Target, a resolvase/invertase-type recombinase catalytic domain-containing protein from Erysipelotrichaceae (possibly one domain of it): MDSKLNIWIHCRVTNESERILLEYQKNKVLEFLDDMNVRIIGVSQEVNAGRDPHTRALDTIKIHAQRGDLDVVIVTDKTRLLVSEERFQEFKLICEMYNVQIIDLQEGERFFQDFVLRICS

Starting design, an 89-residue minibinder: MEELRSVLRKLMAYFEEAKRLLRAGRLGRRFRRTLRRFERAAERYDELVESGRYDRDLRAYGYSARQAQIAVHMGLASILSEYRRRARQ

Modelled complex:
Amino acid sequence: MDSKLNIWIHCRVTNESERILLEYQKNKVLEFLDDMNVRIIGVSQEVNAGRDPHTRALDTIKIHAQRGDLDVVIVTDKTRLLVSEERFQEFKLICEMYNVQIIDLQEGERFFQDFVLRICS
Amino acid sequence: MEELRSVLRKLMAYFEEAKRLLRAGRLGRRFRRTLRRFERAAERYDELVESGRYDRDLRAYGYSARQAQIAVHMGLASILSEYRRRARQ
Repeated sequence: MDSKLNIWIHCRVTNESERILLEYQKNKVLEFLDDMNVRIIGVSQEVNAGRDPHTRALDTIKIHAQRGDLDVVIVTDKTRLLVSEERFQEFKLICEMYNVQIIDLQEGERFFQDFVLRICS
Repeated sequence: MEELRSVLRKLMAYFEEAKRLLRAGRLGRRFRRTLRRFERAAERYDELVESGRYDRDLRAYGYSARQAQIAVHMGLASILSEYRRRARQ
């Protein structure tokens, strides 16, 4: 088993006027991952309202997930993927079907803590 | 499965101590020692998970071996991310 995690970084803003913030989102994720044993498989950056689960970027993520190329999709917060909770949960379930975990920057710590609690209780 | 749980309990204890020291602004020798202990336990943990010996047990809890590996990586990333943020103040 390769111990390196395969990471996809996804970034999104609503308006073209906010496009500069895409790089800010990417850099926040890269800072979080600094000094970690990871491989960046890809980065997607979108400008849209976050309501369409079938954008080119989200479809590309799903294709890589189906191929077994990814371990984690990481975002600054889950609304970078989709703004609707219902749509987000549908996308998350698809990724998890292919063993791809979605993590936002706050959720990583919780994922660790919940894992330990579940295994050790 | 008891060996895996034993290592995970150590990881959680070191994680909690590292976070406590970070919250207190104590970024010195004790923090670095706690971080090294977390890292060594994580190496042992990775060996246990990579052996395949616990794959069936992990699946019974709803986890793949890869998810088990991701979980501990995220714990370390959380410690390091907070350390870098505080060290740059």

The site was largely hydrophobic. Binder helices 1 and 4 lay against the target helix bearing Glu109, Phe111, Phe112, Phe115 and Ile119. Helix 4 also reached target Leu5, Phe32, Met36 and Ile103, and an acidic edge at Glu31, Asp34 and Asp35. All structures here were predicted, and every statement about binding was inferred from them without any measurement. Each step made one substitution in the incumbent, the best design up to that point.

Ala87→Gln, in helix 4, was inferior by the score to the starting design. Neither side chain held a steady target contact. Elsewhere, binder Ala77 and Ser81 left target Met36 and Phe32 while other contacts formed, so the cause was unclear.

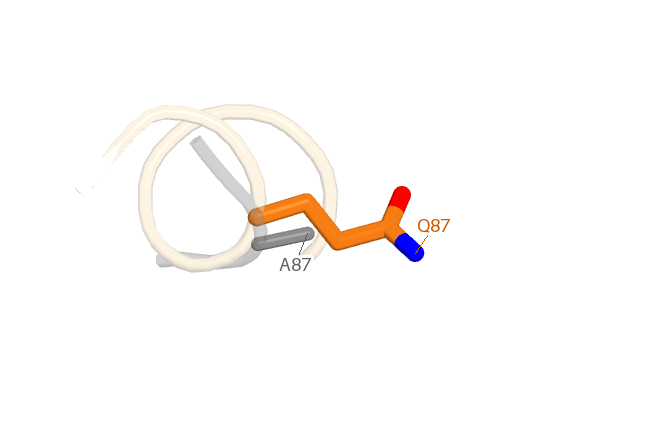
Ala87→Gln, with no target residue close enough to draw; close-ups show the old side chain in gray, the new in orange and target residues in blue. Dashes in these pictures mark polar contacts in a single prediction; the text follows the consensus of the predictions, so the two can differ.

His73→Arg, also in helix 4, lowered computed binding. Arginine kept histidine's contacts with target Leu5 and Met36 and added a hydrogen bond to the backbone of target Ser3, but binder Leu76 lost target Met36. A charged group may have been a poor match for these nonpolar neighbours.

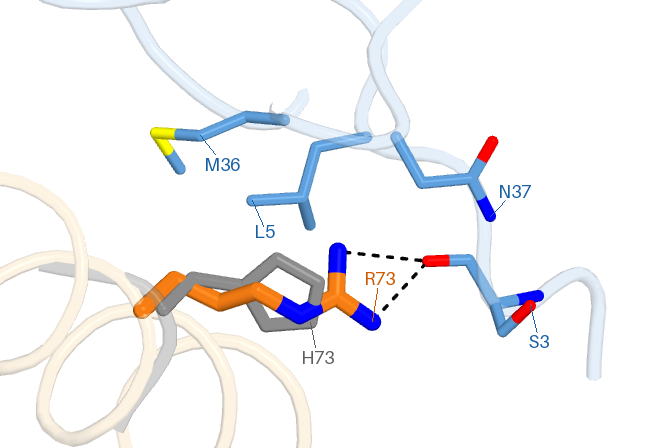
His73→Arg with target Ser3, Leu5, Met36 and Asn37.

With Ser81→Arg, computed binding fell sharply. The small serine on helix 4 had rested against target Phe32, whereas arginine only grazed target Leu105. Binder Ile70, His73 and Leu76 also lost contacts, suggesting that the long, charged side chain displaced the helix.

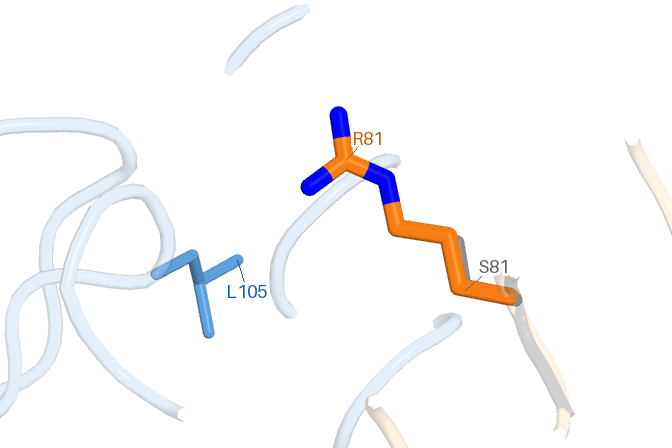
Ser81→Arg with target Leu105, the old binder laid onto the new pose.

Lys19→Thr, in helix 1, was inferior by the score. Lysine had formed a salt bridge with target Glu109, which the short, neutral threonine could not replace. Binder Ser78 lost its hydrogen bond to the same glutamate, probably adding to the cost.

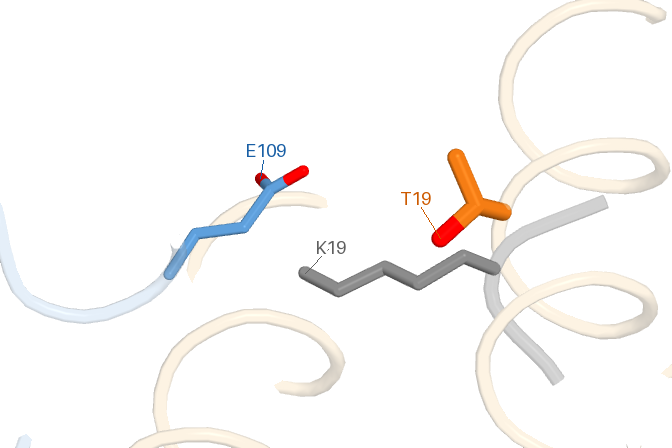
Lys19→Thr with target Glu109.

Tyr63→Trp, in the loop before helix 4, raised computed binding and became the incumbent. Tyrosine had touched target Phe115, Arg118 and Ile119. Tryptophan exchanged Ile119 for target Phe111, and binder Tyr45 came into contact with target Phe115. The larger ring probably covered this aromatic patch more fully.

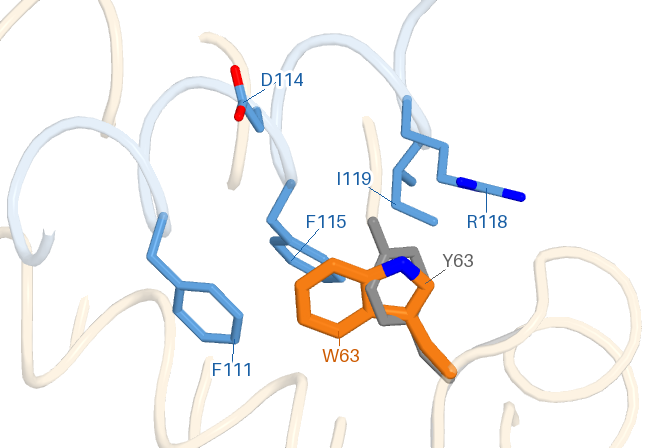
Tyr63→Trp with target Phe111, Asp114, Phe115, Arg118 and Ile119.

Gly75→Ala, in helix 4, was far inferior by the score to the Trp63 incumbent. Glycine had only brushed target Phe112. Alanine pressed against it, while binder Phe38 and Tyr45 lost target Phe112 and Phe115, respectively. Even a methyl group apparently took up room that the target's ring needed.

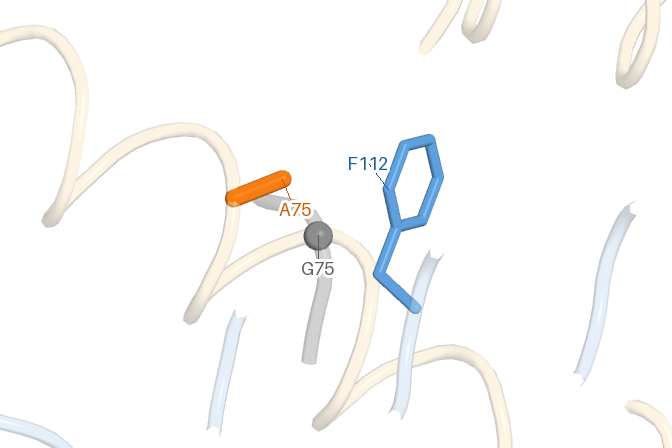
Gly75→Ala with target Phe112.

Computed binding dropped steeply with Met74→His. Methionine, on helix 4, had lain against target Phe32, Ile103 and Gly108. Histidine kept these and added target Phe111, but binder Ile70 and Val72 lost target Phe111 and Phe112, respectively. A rigid, polar ring probably fitted this hydrophobic pocket poorly.

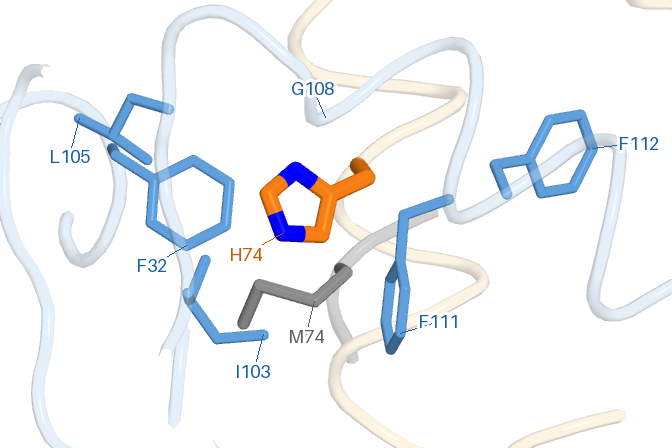
Met74→His with target Phe32, Ile103, Leu105, Gly108, Phe111 and Phe112.

Asp46→Met, in helix 2, sent computed binding down. Aspartate had been at the fringe of target Ser3, and methionine found no stable partner. So small a change in contacts did not explain the result.

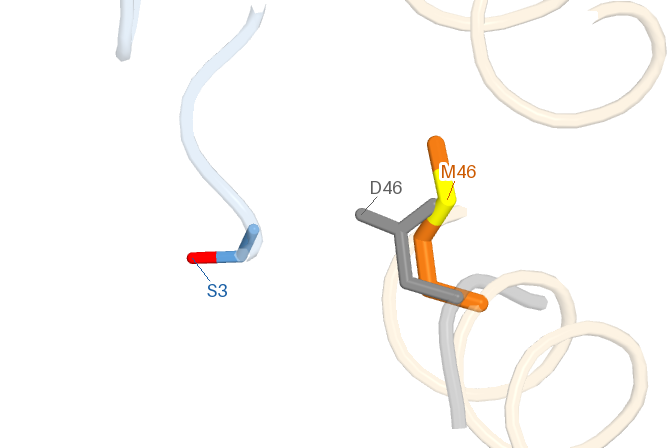
Asp46→Met with target Ser3.

Tyr45→His, also in helix 2, proved far inferior by the score. Both rings touched target Phe115, but contacts shifted around them, and binder Arg66 lost its hydrogen bonds to the backbone of target Asp2 and Lys4. The smaller, more polar histidine may have been a poorer partner for phenylalanine.

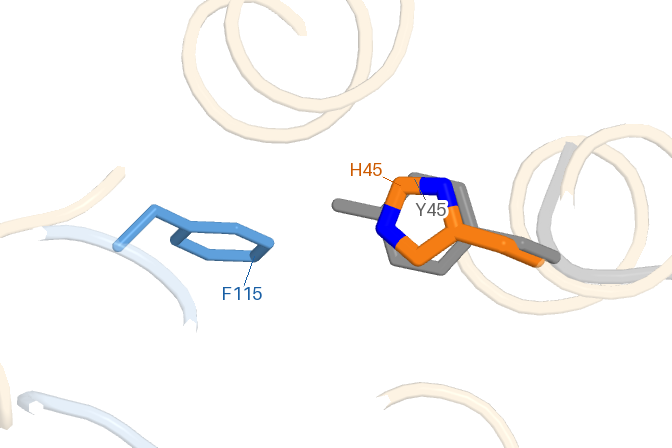
Tyr45→His with target Phe115.

Ile70→Asn brought a large fall in computed binding. Isoleucine, on helix 4, had fitted among target Leu5, Asp71, Val72 and Phe111. Asparagine kept only Leu5 and formed a hydrogen bond to target Gln101, which apparently could not repay the lost hydrophobic packing.

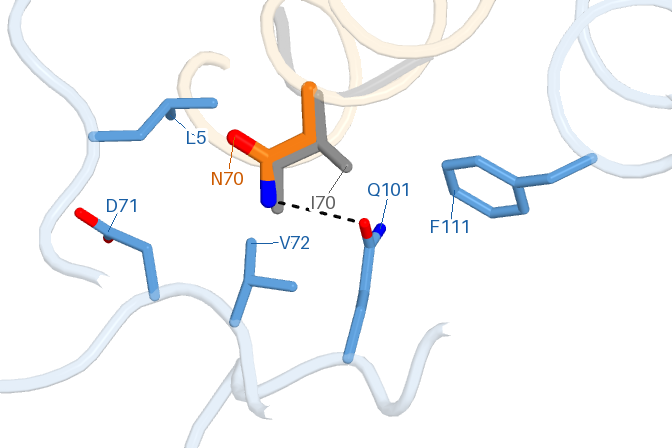
Ile70→Asn with target Leu5, Asp71, Val72, Gln101 and Phe111.

His73→Met was superior by the score and joined Trp63 in the incumbent. Methionine retained target Leu5 and Met36 and extended to Val38, while binder Ile70 gained target Gln101 and Ile103. Taken with the earlier arginine result, this suggested that the patch suited a flexible, nonpolar side chain better than a polar or charged one.

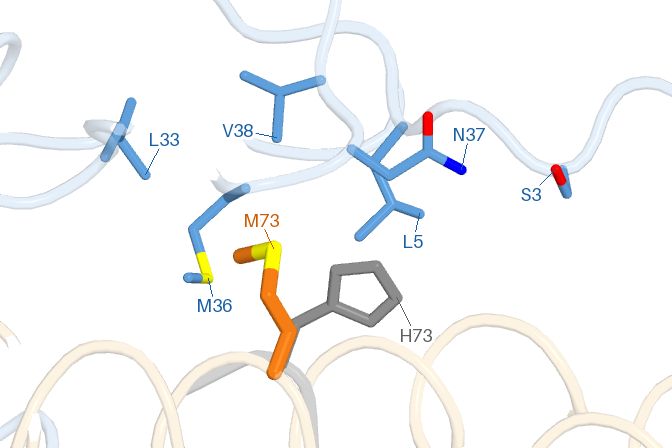
His73→Met with target Ser3, Leu5, Leu33, Met36, Asn37 and Val38.

Arg84→Phe, in helix 4, took computed binding far below that of the new incumbent. Arginine had donated a hydrogen bond to the backbone of target Glu31. Phenylalanine could not, and only skimmed target Asp34 and Asp35, an acidic surface probably ill suited to a nonpolar ring.

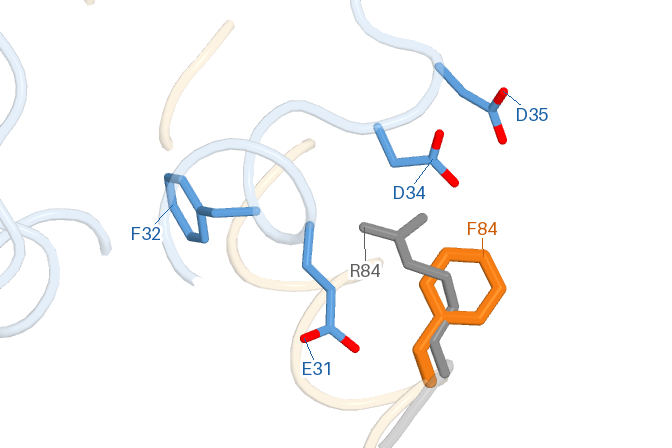
Arg84→Phe with target Glu31, Phe32, Asp34 and Asp35.

Tyr45→Phe was about level with the incumbent by the score and was not kept. The contact with target Phe115 persisted, with some gains and losses elsewhere. Tyrosine's hydroxyl therefore seemed dispensable, and the earlier cost of histidine more likely came from the ring's size or polarity.

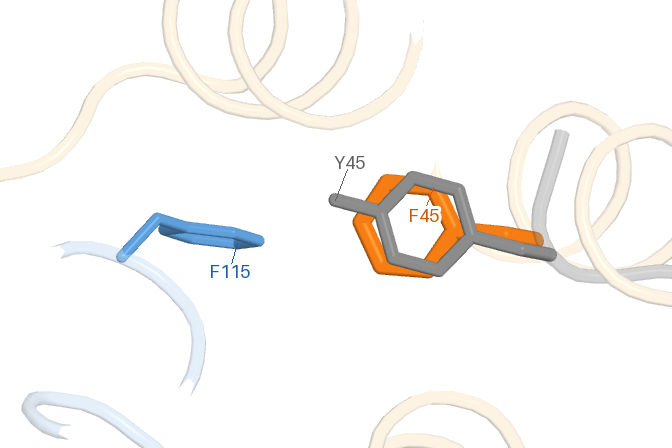
Tyr45→Phe with target Phe115.

Under Arg84→Met, computed binding went down by a wide margin. The hydrogen bond to the backbone of target Glu31 disappeared, and methionine made no lasting contact. Since a flexible chain and a ring had both fared badly, arginine's charge and hydrogen bonding were the likely assets here.

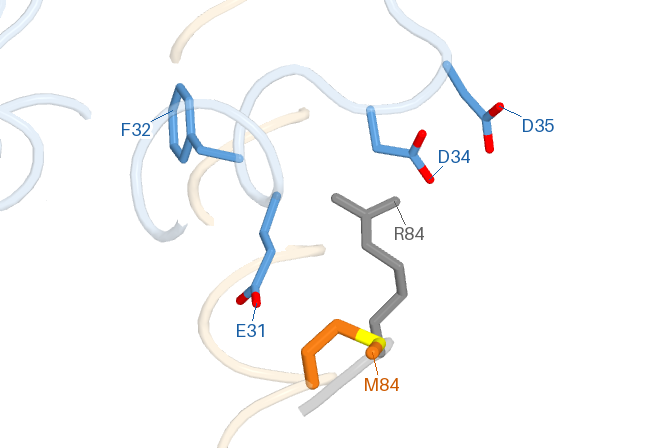
Arg84→Met with target Glu31, Phe32, Asp34 and Asp35.

Leu58→Ala, in helix 3, came out inferior by the score. Leucine had leaned on target Phe115, which alanine no longer reached. Binder Leu8 and Met12 also lost target Phe115 and Phe112, respectively, so leucine's bulk may have supported the packing of helix 1 too.

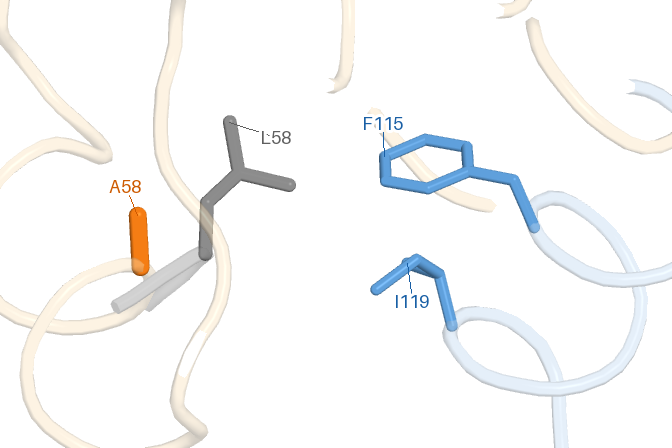
Leu58→Ala with target Phe115 and Ile119.

Met74→Leu left computed binding essentially unchanged, and the incumbent stayed. Leucine preserved the contacts with target Phe32, Ile103 and Gly108 and added Phe111. Histidine had touched the same residues, which suggested that side-chain chemistry and shape mattered more than which residues were touched.

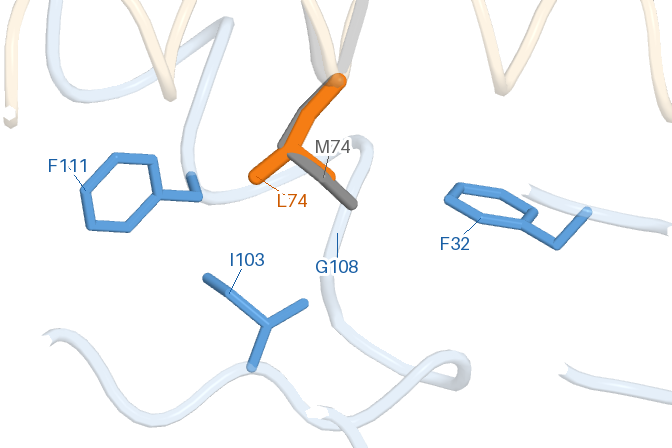
Met74→Leu with target Phe32, Ile103, Gly108 and Phe111.

Met74→Phe was inferior by the score. The ring kept target Phe32, Ile103 and Gly108 and reached the target's own Ile74, but binder Ile70 lost target Gln101 and Ile103. The pocket seemed to prefer an aliphatic chain, with phenylalanine perhaps crowding its neighbour.

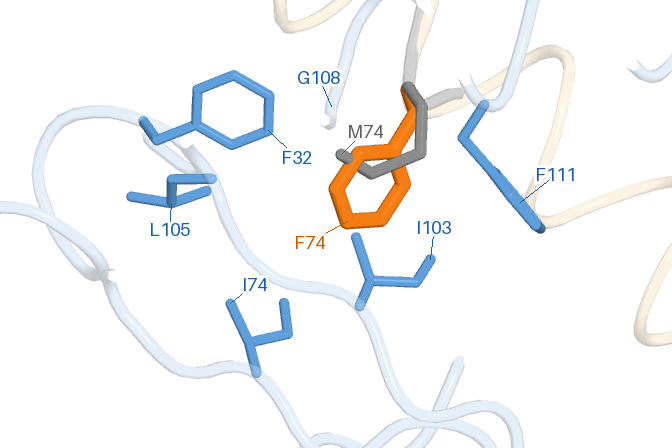
Met74→Phe with target Phe32, Ile74, Ile103, Leu105, Gly108 and Phe111.

The best design carried Tyr63→Trp and His73→Met. It was far superior to the start by the score, and its interface was predicted with confidence.

Final design: MEELRSVLRKLMAYFEEAKRLLRAGRLGRRFRRTLRRFERAAERYDELVESGRYDRDLRAYGWSARQAQIAVMMGLASILSEYRRRARQ

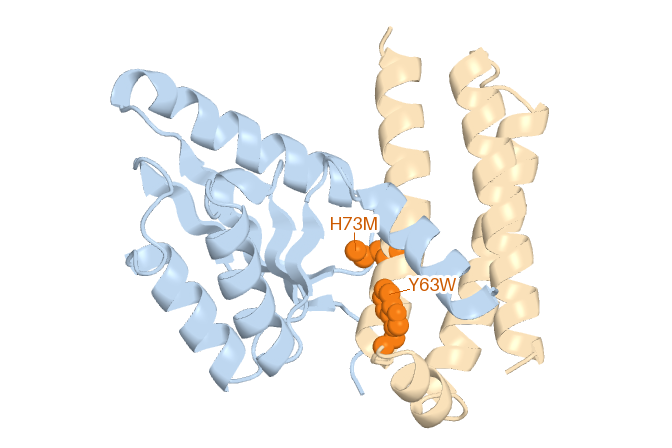
The whole final complex, with the target in pale blue, the binder in pale orange and side chains that differ from the start as orange spheres.

Overall, the predictions favored close hydrophobic cover of the target's phenylalanines. Around target Phe111 and Phe115, that meant tryptophan at binder position 63, tyrosine or phenylalanine at 45, and leucine's bulk at 58. Binder Leu8, Met12 and Phe15 also lined this target helix but were never varied. Along helix 4, the predictions favored aliphatic side chains: isoleucine at 70, methionine at 73 facing target Leu5, Met36 and Val38, and methionine or leucine at 74 between target Phe32 and Ile103.

Binder Gly75, beside target Phe112, and Ser81, beside target Phe32, were best left small. Positive charge was favored at the acidic edges, with binder Lys19 at target Glu109 and Arg84 at target Glu31. The changes to avoid were polar groups in the hydrophobic center, rings at 74, added bulk at 75 or 81, and neutral replacements at 19 or 84, even when they brought a new contact.